A tyrosine sits among the lysines and arginine of a short helix in the plant protein yippee-like At4g27740, offering a broad aromatic face in an otherwise highly charged stretch. That protein was the target for a 70-residue minibinder, which a script altered a few swaps at a time. Every structure and binding effect described here was computed, and none was measured in a lab.

The target: MAANKTLPTYFCRNCENPLALGEDLISKKFVGASGPAFMFSHAMNVVVGPKIGRKLITGSYVVADVMCSKCGETLGWKYVETFDLKQRYKEGMFVIEKLKLTKRY

The starting binder: SEEELDRLERDLELWGAEQDFDARAYRRYRALMREFRRQRRRGAPASALERVVRKIYRLYAAADPPDRYQ

Predicted structure:
Amino acid sequence: MAANKTLPTYFCRNCENPLALGEDLISKKFVGASGPAFMFSHAMNVVVGPKIGRKLITGSYVVADVMCSKCGETLGWKYVETFDLKQRYKEGMFVIEKLKLTKRY
Amino acid sequence: SEEELDRLERDLELWGAEQDFDARAYRRYRALMREFRRQRRRGAPASALERVVRKIYRLYAAADPPDRYQ
């Protein structure tokens, strides 16, 4: 029997497109434009927009907006480039706003 | 590949050295690095290594204040 108990899958709240696995959840301590956001090491069924420089509380980054591939709902951002070794592990990770998600076990 | 795993292990060390871990988090980070090396030496499947790496990523993320737009 697997050592892990059931982890949820996260879906687009608007159209139920699957977006991320619970096993890929890295942190719930992020904050996006609409409030709390979750960082995942991987996301599926998303479209990544143009790269833009942004200043976040932990530093400046190159990020890209992330949208649901099915309905186009704006979800959050992807870290494209970091400039500080402390933050470099974030490259390639996705932050999705909690209000954009629903989960199923 | 062994090259990709060599790069990943070096990155995990480099990124870990940059974190402001408290003592408890640092001990857990060191234990996870030992587990990653042990699993790798045993030829564990990629999924097992990925589980350890995600735990390390969670420690990196926990070491900082909550991130947000300014």

In the starting model, the binder's W15, Y57 and Y60 gathered around that tyrosine, target Y89. Binder R54 and R58, on helix 3, reached target residues E23 to I26, while the binder's tail lay between the target's V31 loop and L56 strand. Each mutant was built on the best design so far, the template, and replaced it only if predicted to bind better.

The first mutant combined A61W and Y69I. A61, on helix 3, had grazed target I26, S27, M39 and Y89, and Y69, in the tail, had rested on target R54, L56 and W77. With these swaps, the binder's predicted hold loosened sharply. No reliable pose emerged. Tryptophan may have been too large for the alanine's space, though the tail swap could also be responsible.

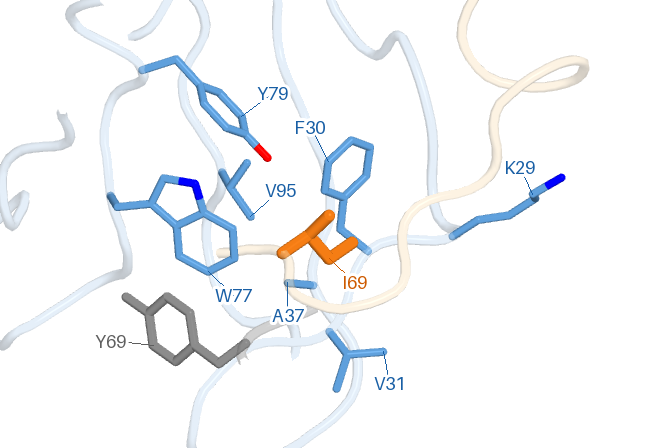
Y69I laid onto the template's pose, with the old side chain gray, the new one orange and target residues, including F30, V31 and W77, blue. Each close-up shows one of several predicted models, with close polar atoms joined by dashes; some don't hold up in repeat predictions, and the text doesn't count them.

Next came D20P, Y60F, D64N and Y69R. D20, in a loop, and D64, on helix 3, had formed salt bridges with target K86, and D64 also hydrogen-bonded to Q87. Y60 had touched target Y89, and Y69 the patch around W77. The computed consequence was greatly weakened binding. The model could not place the binder with confidence, perhaps partly because K86 had lost its acidic partners.

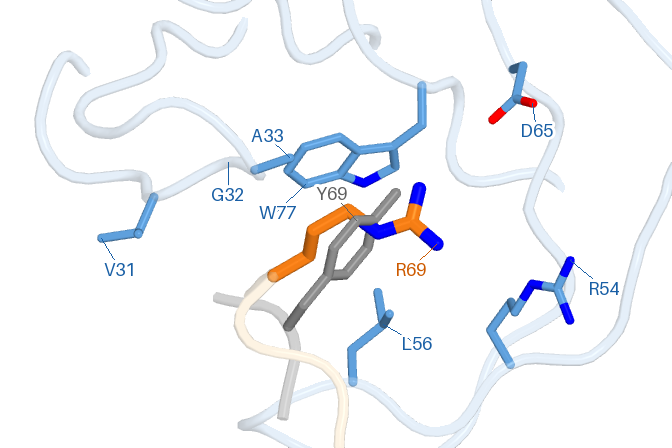
Y69R near target V31, R54, L56 and W77.

R54H and Y60I both fell on helix 3. Binder R54 had bonded to the backbone of target E23, paired with D24 and leaned on I26, while Y60 lay against target Y89. Predicted affinity was compromised. I60 still reached Y89, and H54 kept the backbone bond and added one to target S41, but the salt bridge vanished. Binder E50 now sat near target D24, suggesting that an attraction had given way to repulsion.

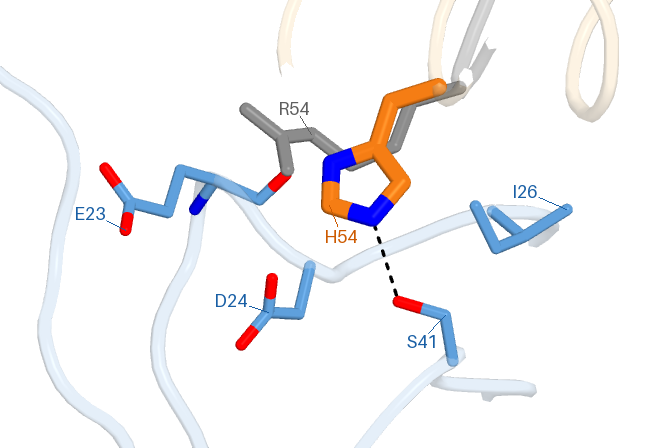
R54H with target E23, D24, I26 and S41.

Another mutant paired Y60F, removing a hydroxyl from the ring against target Y89, with Y69G, removing the side chain that touched target R54, L56 and W77. With both in place, modelled binding was stronger than for the template, and both were carried forward. F60 stayed on Y89, and G69 made a backbone-to-backbone hydrogen bond with target V31. Glycine's flexibility may have let the tail settle closer, although neither swap was tested alone.

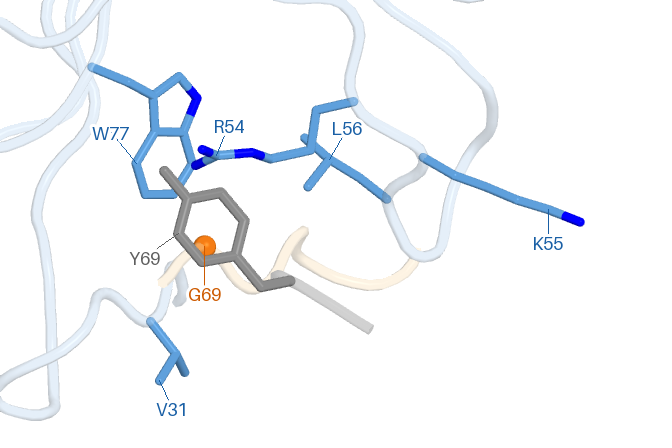
Y69G with target V31, R54, L56 and W77.

W15Q and P65D followed. W15, on helix 1, had covered target L85, R88 and Y89, whereas P65, at the base of the tail, only brushed target T58. This mutant was predicted to be a far worse binder than the template. Q15 kept the same neighbors and bonded to Y89's backbone, but binder D64 lost its salt bridge to target K86, and binder D65 added little. A slim amide may be a poor substitute for tryptophan's broad surface.

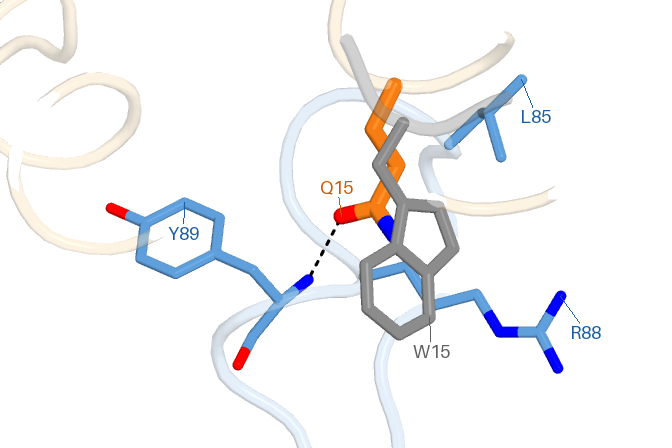
W15Q against target L85, R88 and Y89.

D20P, V52T, D64G and R68Q arrived together. The aspartates had paired with target K86, D64 also bonding to K29 and Q87. R68 had lain on target V31 and I57, and V52 had no lasting partner. The predicted grip slackened drastically. The binder adopted a different pose, with P20 skimming target N45 and the other new residues making no stable contact. Lost charge pairing or an altered backbone could each explain the move.

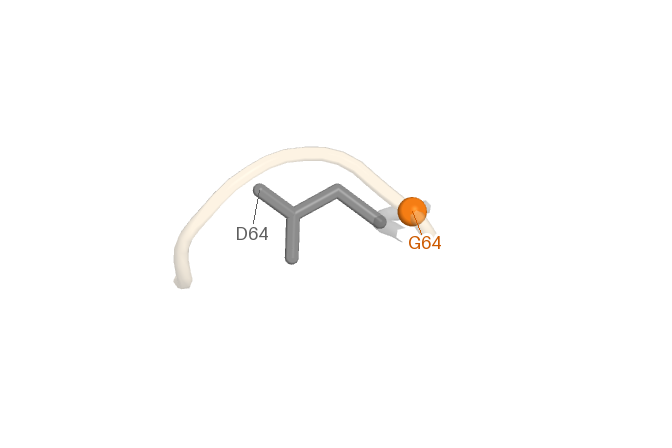
D64G, with the old binder laid onto the new pose and no target residue near enough to draw.

The next set was L14F, R58A, P65Q and D67I. L14 and P65 had only grazed the target. R58 had bonded to the backbone of target E23 and L25, and D67, in the tail, had engaged target V31, T58, Y79 and K90, among others. The result was much weaker predicted binding. No dependable pose was found, plausibly because alanine and isoleucine side chains cannot supply hydrogen bonds or charge.

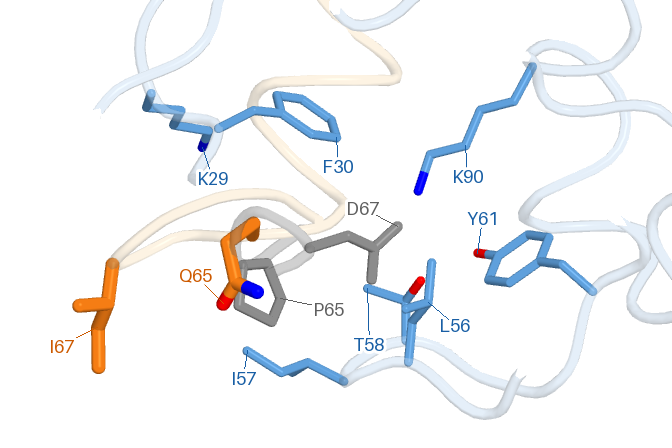
D67I and P65Q laid onto the template's pose, near target F30, T58 and K90.

P65D then returned alongside E18A. E18, on helix 1, had rested against target L85 and K86, while P65 lightly touched target T58. Predicted affinity improved, making this the new template. A18 kept the glutamate's neighbors, suggesting that a methyl group was enough there. Binder D65 had no steady partner and W15 lost touch with L85, so the contacts do not explain the gain.

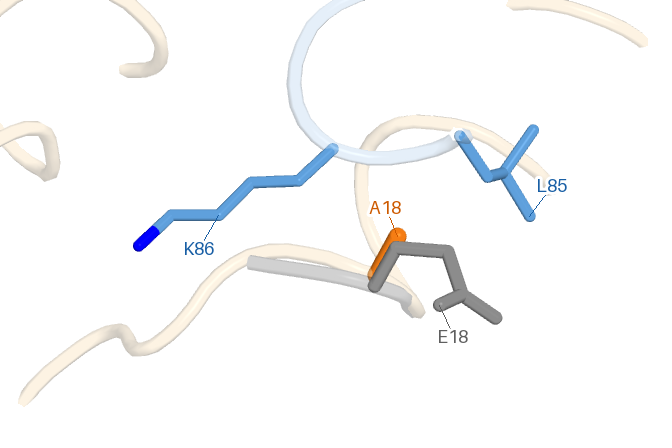
E18A beside target L85 and K86.

Y57W and D64N changed helix 3. Y57 had nestled among target I26, Y89 and M93, and D64 in this template paired with target K90. With these swaps in place, computed binding was weaker than for the template. W57 kept those neighbors and added target S41, while N64 touched target K86 and bonded to Q87. The larger ring may have fitted less well, or the missing salt bridge may have mattered in this setting.

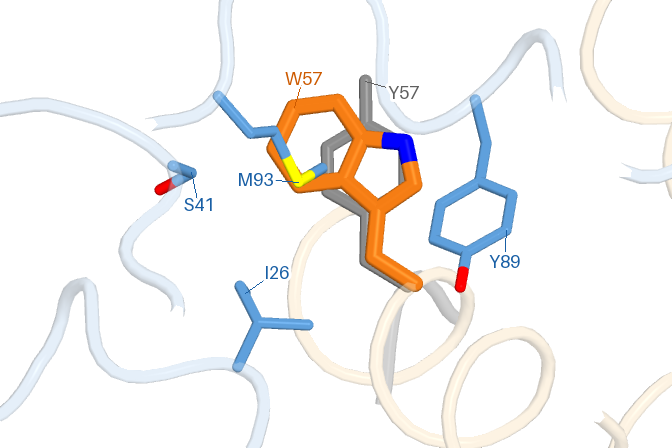
Y57W among target I26, S41, Y89 and M93.

R58E reversed the charge of a residue that had bonded to the backbone of target E23 and L25, and its companion F60L replaced a ring lying on target Y89. The mutant was modelled as a far poorer binder than the template. It had no trustworthy pose. Glutamate cannot donate hydrogen bonds to backbone carbonyls as arginine can, and this acidic stretch would probably repel it, though losing the ring may also have contributed.

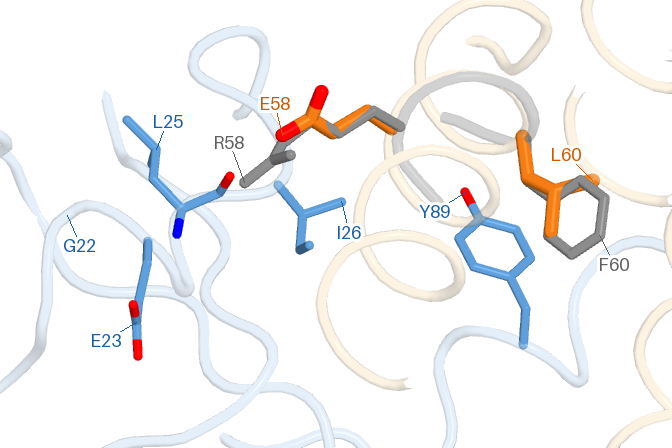
R58E and F60L with target E23, L25, I26 and Y89.

A18G, F60Y, D67A and R68A were tried as a group. A18 had touched target L85 and K86, and F60 target Y89. In the tail, D67 now only skimmed target V31 and I57, with R68 resting on I57. The expected hold loosened greatly. Without a credible pose the cause stayed unclear, although glycine can destabilize a helix.

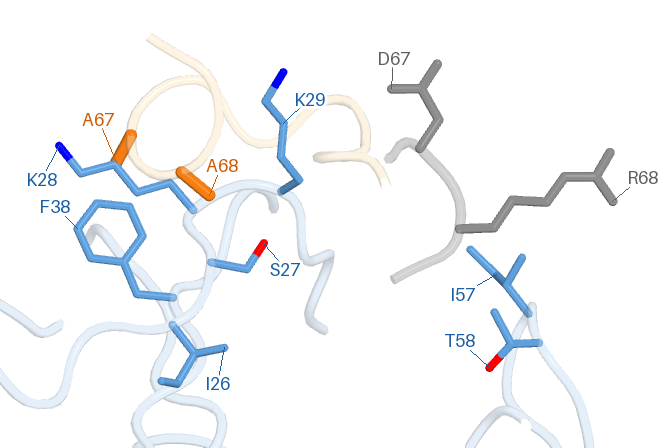
D67A and R68A laid onto the template's pose, near target K29, I57 and T58.

Then came W15M, A46T, Y57L and R68N. W15 had contacted target R88 and Y89, Y57 target I26, Y89 and M93, and R68 target I57. A46, on helix 3, had no regular contact. The predicted consequence was weakened binding. The replacements kept the same partners, and binder D11 even gained a salt bridge to target R88. Methionine and leucine may simply have covered the area around Y89 less well than aromatic rings.

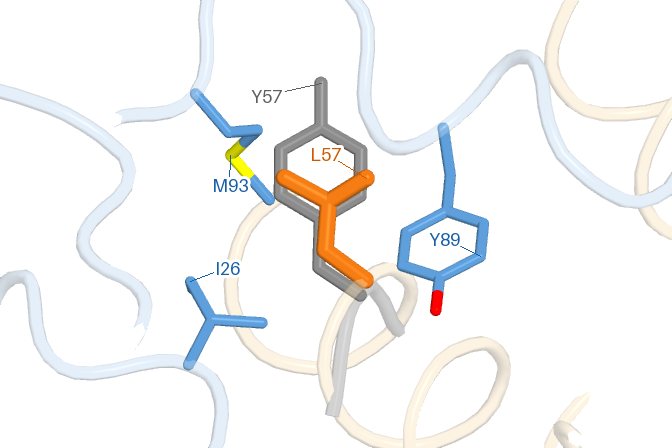
Y57L among target I26, Y89 and M93.

W15Q and R68N revisited the tryptophan on target R88 and Y89 and the arginine on target I57. Computed affinity declined. Q15 again kept its neighbors and bonded to Y89's backbone, while N68 moved to target F30. As before, an extra hydrogen bond apparently did not make up for the lost ring, though the accompanying swap clouds that reading.

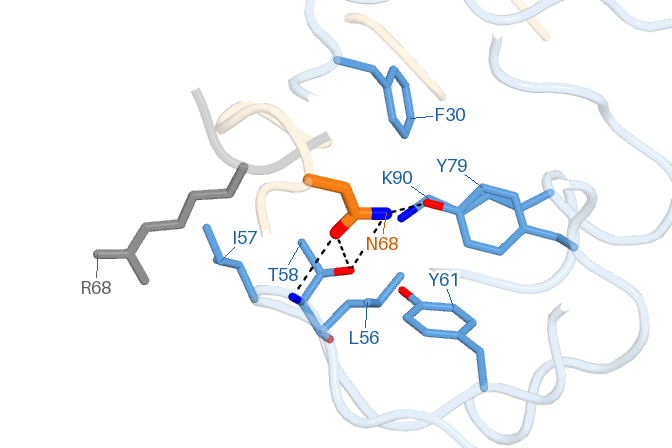
R68N near target F30, I57 and T58.

A23E, A46S, D64N and R68N made up the next mutant. A23, on helix 2, and A46 had no stable target contacts, whereas D64 had paired with target K90 and R68 had leaned on target I57. With these in place, predicted binding was stronger than for the template, and all four were kept. N64 bonded to target Q87, and N68 lay on target V31 while pairing backbones with K29. Binder D65 took over the K90 salt bridge and touched target F30, and binder Q70 bonded to the backbone of target I57. Both asparagines had appeared in less favored mutants, so the benefit probably depended on how the whole tail rearranged.

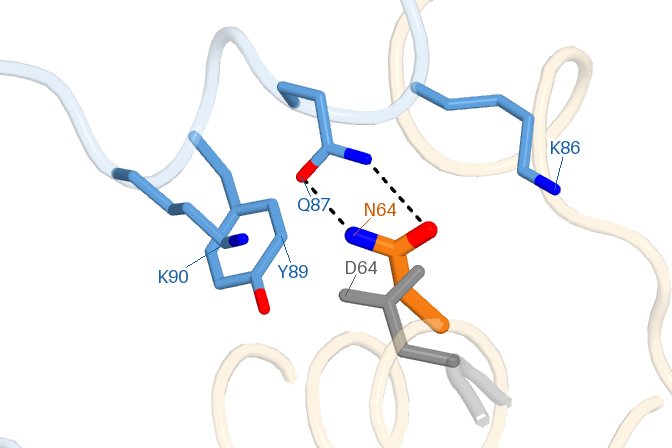
D64N with target K86, Q87, Y89 and K90.

R58T and N68L altered the arginine bonded to the backbone of target E23 and L25, and the asparagine beside target K29 and V31. This was a far worse predicted binder than the template. T58 retained only a contact with target I26, and L68 touched target V31 and I57 without the K29 bond. The pose shifted, separating binder D65 from target F30 and K90. Threonine was probably too short to anchor the helix as arginine had.

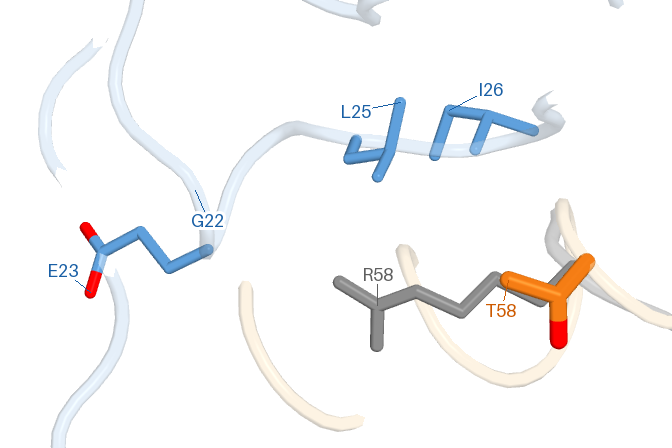
R58T with target G22, E23, L25 and I26.

D65E and N68Q each lengthened a tail side chain by one carbon. Binder D65 had engaged target F30 and K90, and N68 target K29 and V31. The modelled hold loosened. E65 moved to K29, giving up the salt bridge, and Q68 moved to F30. The tail's backbone bonds to K29 disappeared too, suggesting that length mattered here even with the chemistry conserved.

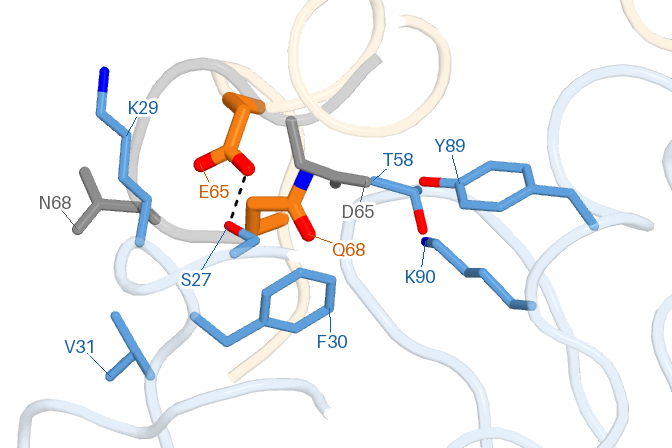
D65E and N68Q near target K29, F30, V31 and K90.

Y57T and N64V put branched side chains on helix 3, where Y57 had met target I26, Y89 and M93, and N64 had bonded to target Q87. The consequence was severely weakened binding in the prediction. T57 no longer reached Y89, V64 touched target K86 in place of the Q87 bond, and binder D65 lost its partners. Shorter reach and the poor helix-forming tendency of both replacements are plausible causes.

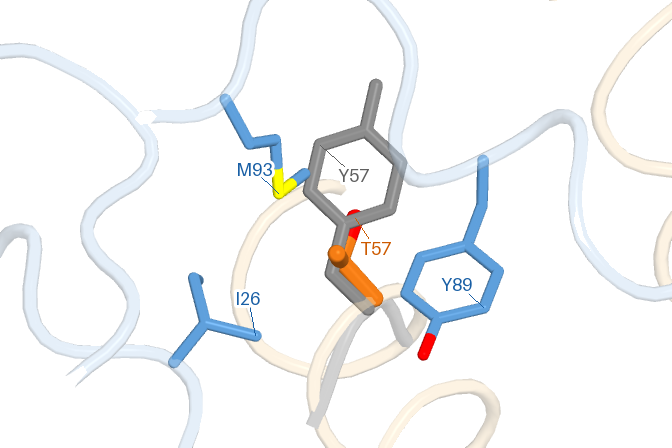
Y57T with target I26, Y89 and M93.

F60Y restored the hydroxyl on the ring against target Y89, while D67F replaced a tail residue that had just brushed target K29. Predicted affinity fell steeply. Y60 stayed on Y89 and F67 found target V31, but binder Y57 lost Y89, A18 lost target K86, and binder D65 lost target F30. Accommodating either swap may have disturbed the packing elsewhere.

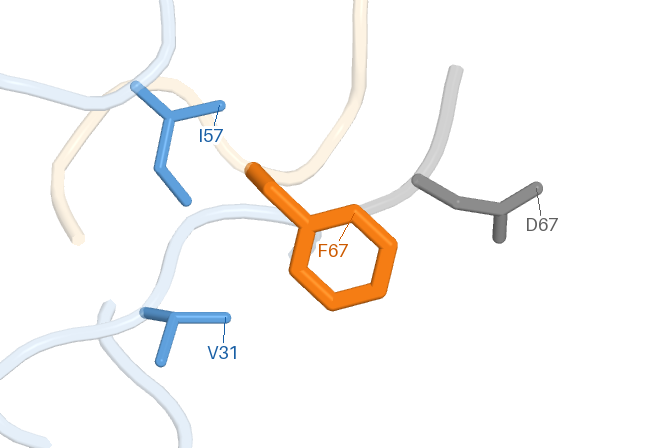
D67F near target V31 and I57, with the old binder laid onto the new pose.

N64L and Q70V exchanged amides for hydrocarbons. N64 had bonded to target Q87, while the terminal Q70 had hydrogen-bonded to target V31, I57 and Y79 and lain against L56, I57 and W77. With both in place, computed binding was much weaker than for the template. L64 touched target K86, and V70 made only glancing contacts. Binder D67 gained hydrogen bonds, but N68 and G69 lost theirs to target K29, as though the tail had slipped out of register.

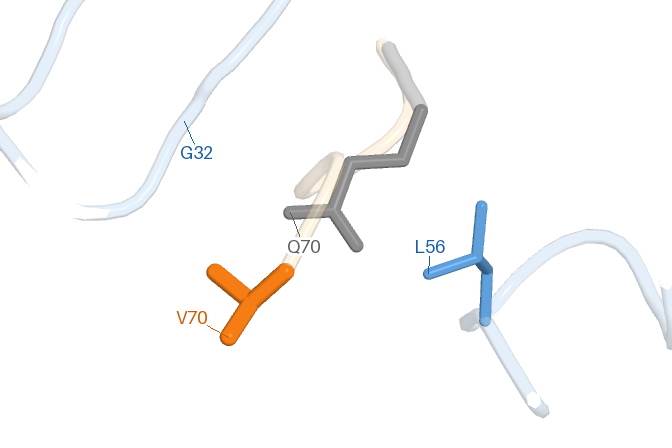
Q70V near target G32 and L56, with the old binder laid onto the new pose.

The best design overall therefore carried E18A, A23E, A46S, Y60F, D64N, P65D, R68N and Y69G. It was predicted to bind far better than the start, with a confidently modelled interface.

Its sequence: SEEELDRLERDLELWGAAQDFDERAYRRYRALMREFRRQRRRGAPSSALERVVRKIYRLFAAANDPDNGQ

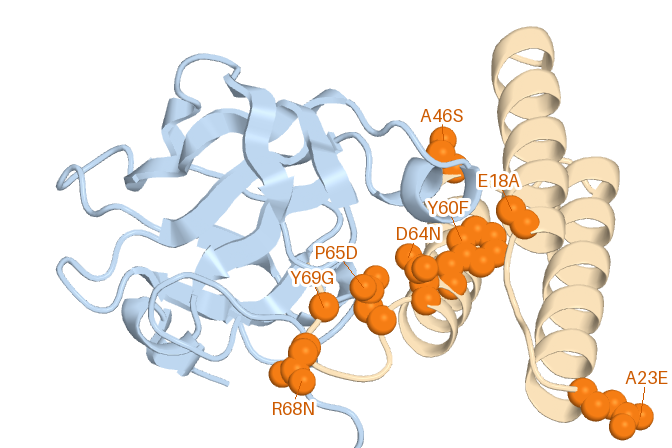
The final complex, with the target pale blue, the binder pale orange and side chains that differ from the start as orange spheres.

Because the swaps always came in groups, the lessons for single positions remain inferences. The predictions favored aromatic rings around target Y89, namely binder W15, Y57 and F60, with a small alanine sufficing at 18. They favored arginines at binder positions 54 and 58, long enough to bond to the target's backbone at E23 and L25, with binder R54 also pairing with target D24. Toward the tail, they preferred short polar residues, with binder N64 at target Q87, binder D65 at target K90, and binder N68 and a flexible G69 along the backbone of target K29 and V31. Binder Q70 completed the interface by combining hydrogen bonds with packing near target I57 and W77. The changes to avoid, by these predictions, were trading the rings for nonaromatic side chains, shortening either arginine or reversing the charge at 58, lengthening binder D65 and N68 together, and replacing the polar residues in and just before the tail with greasy ones.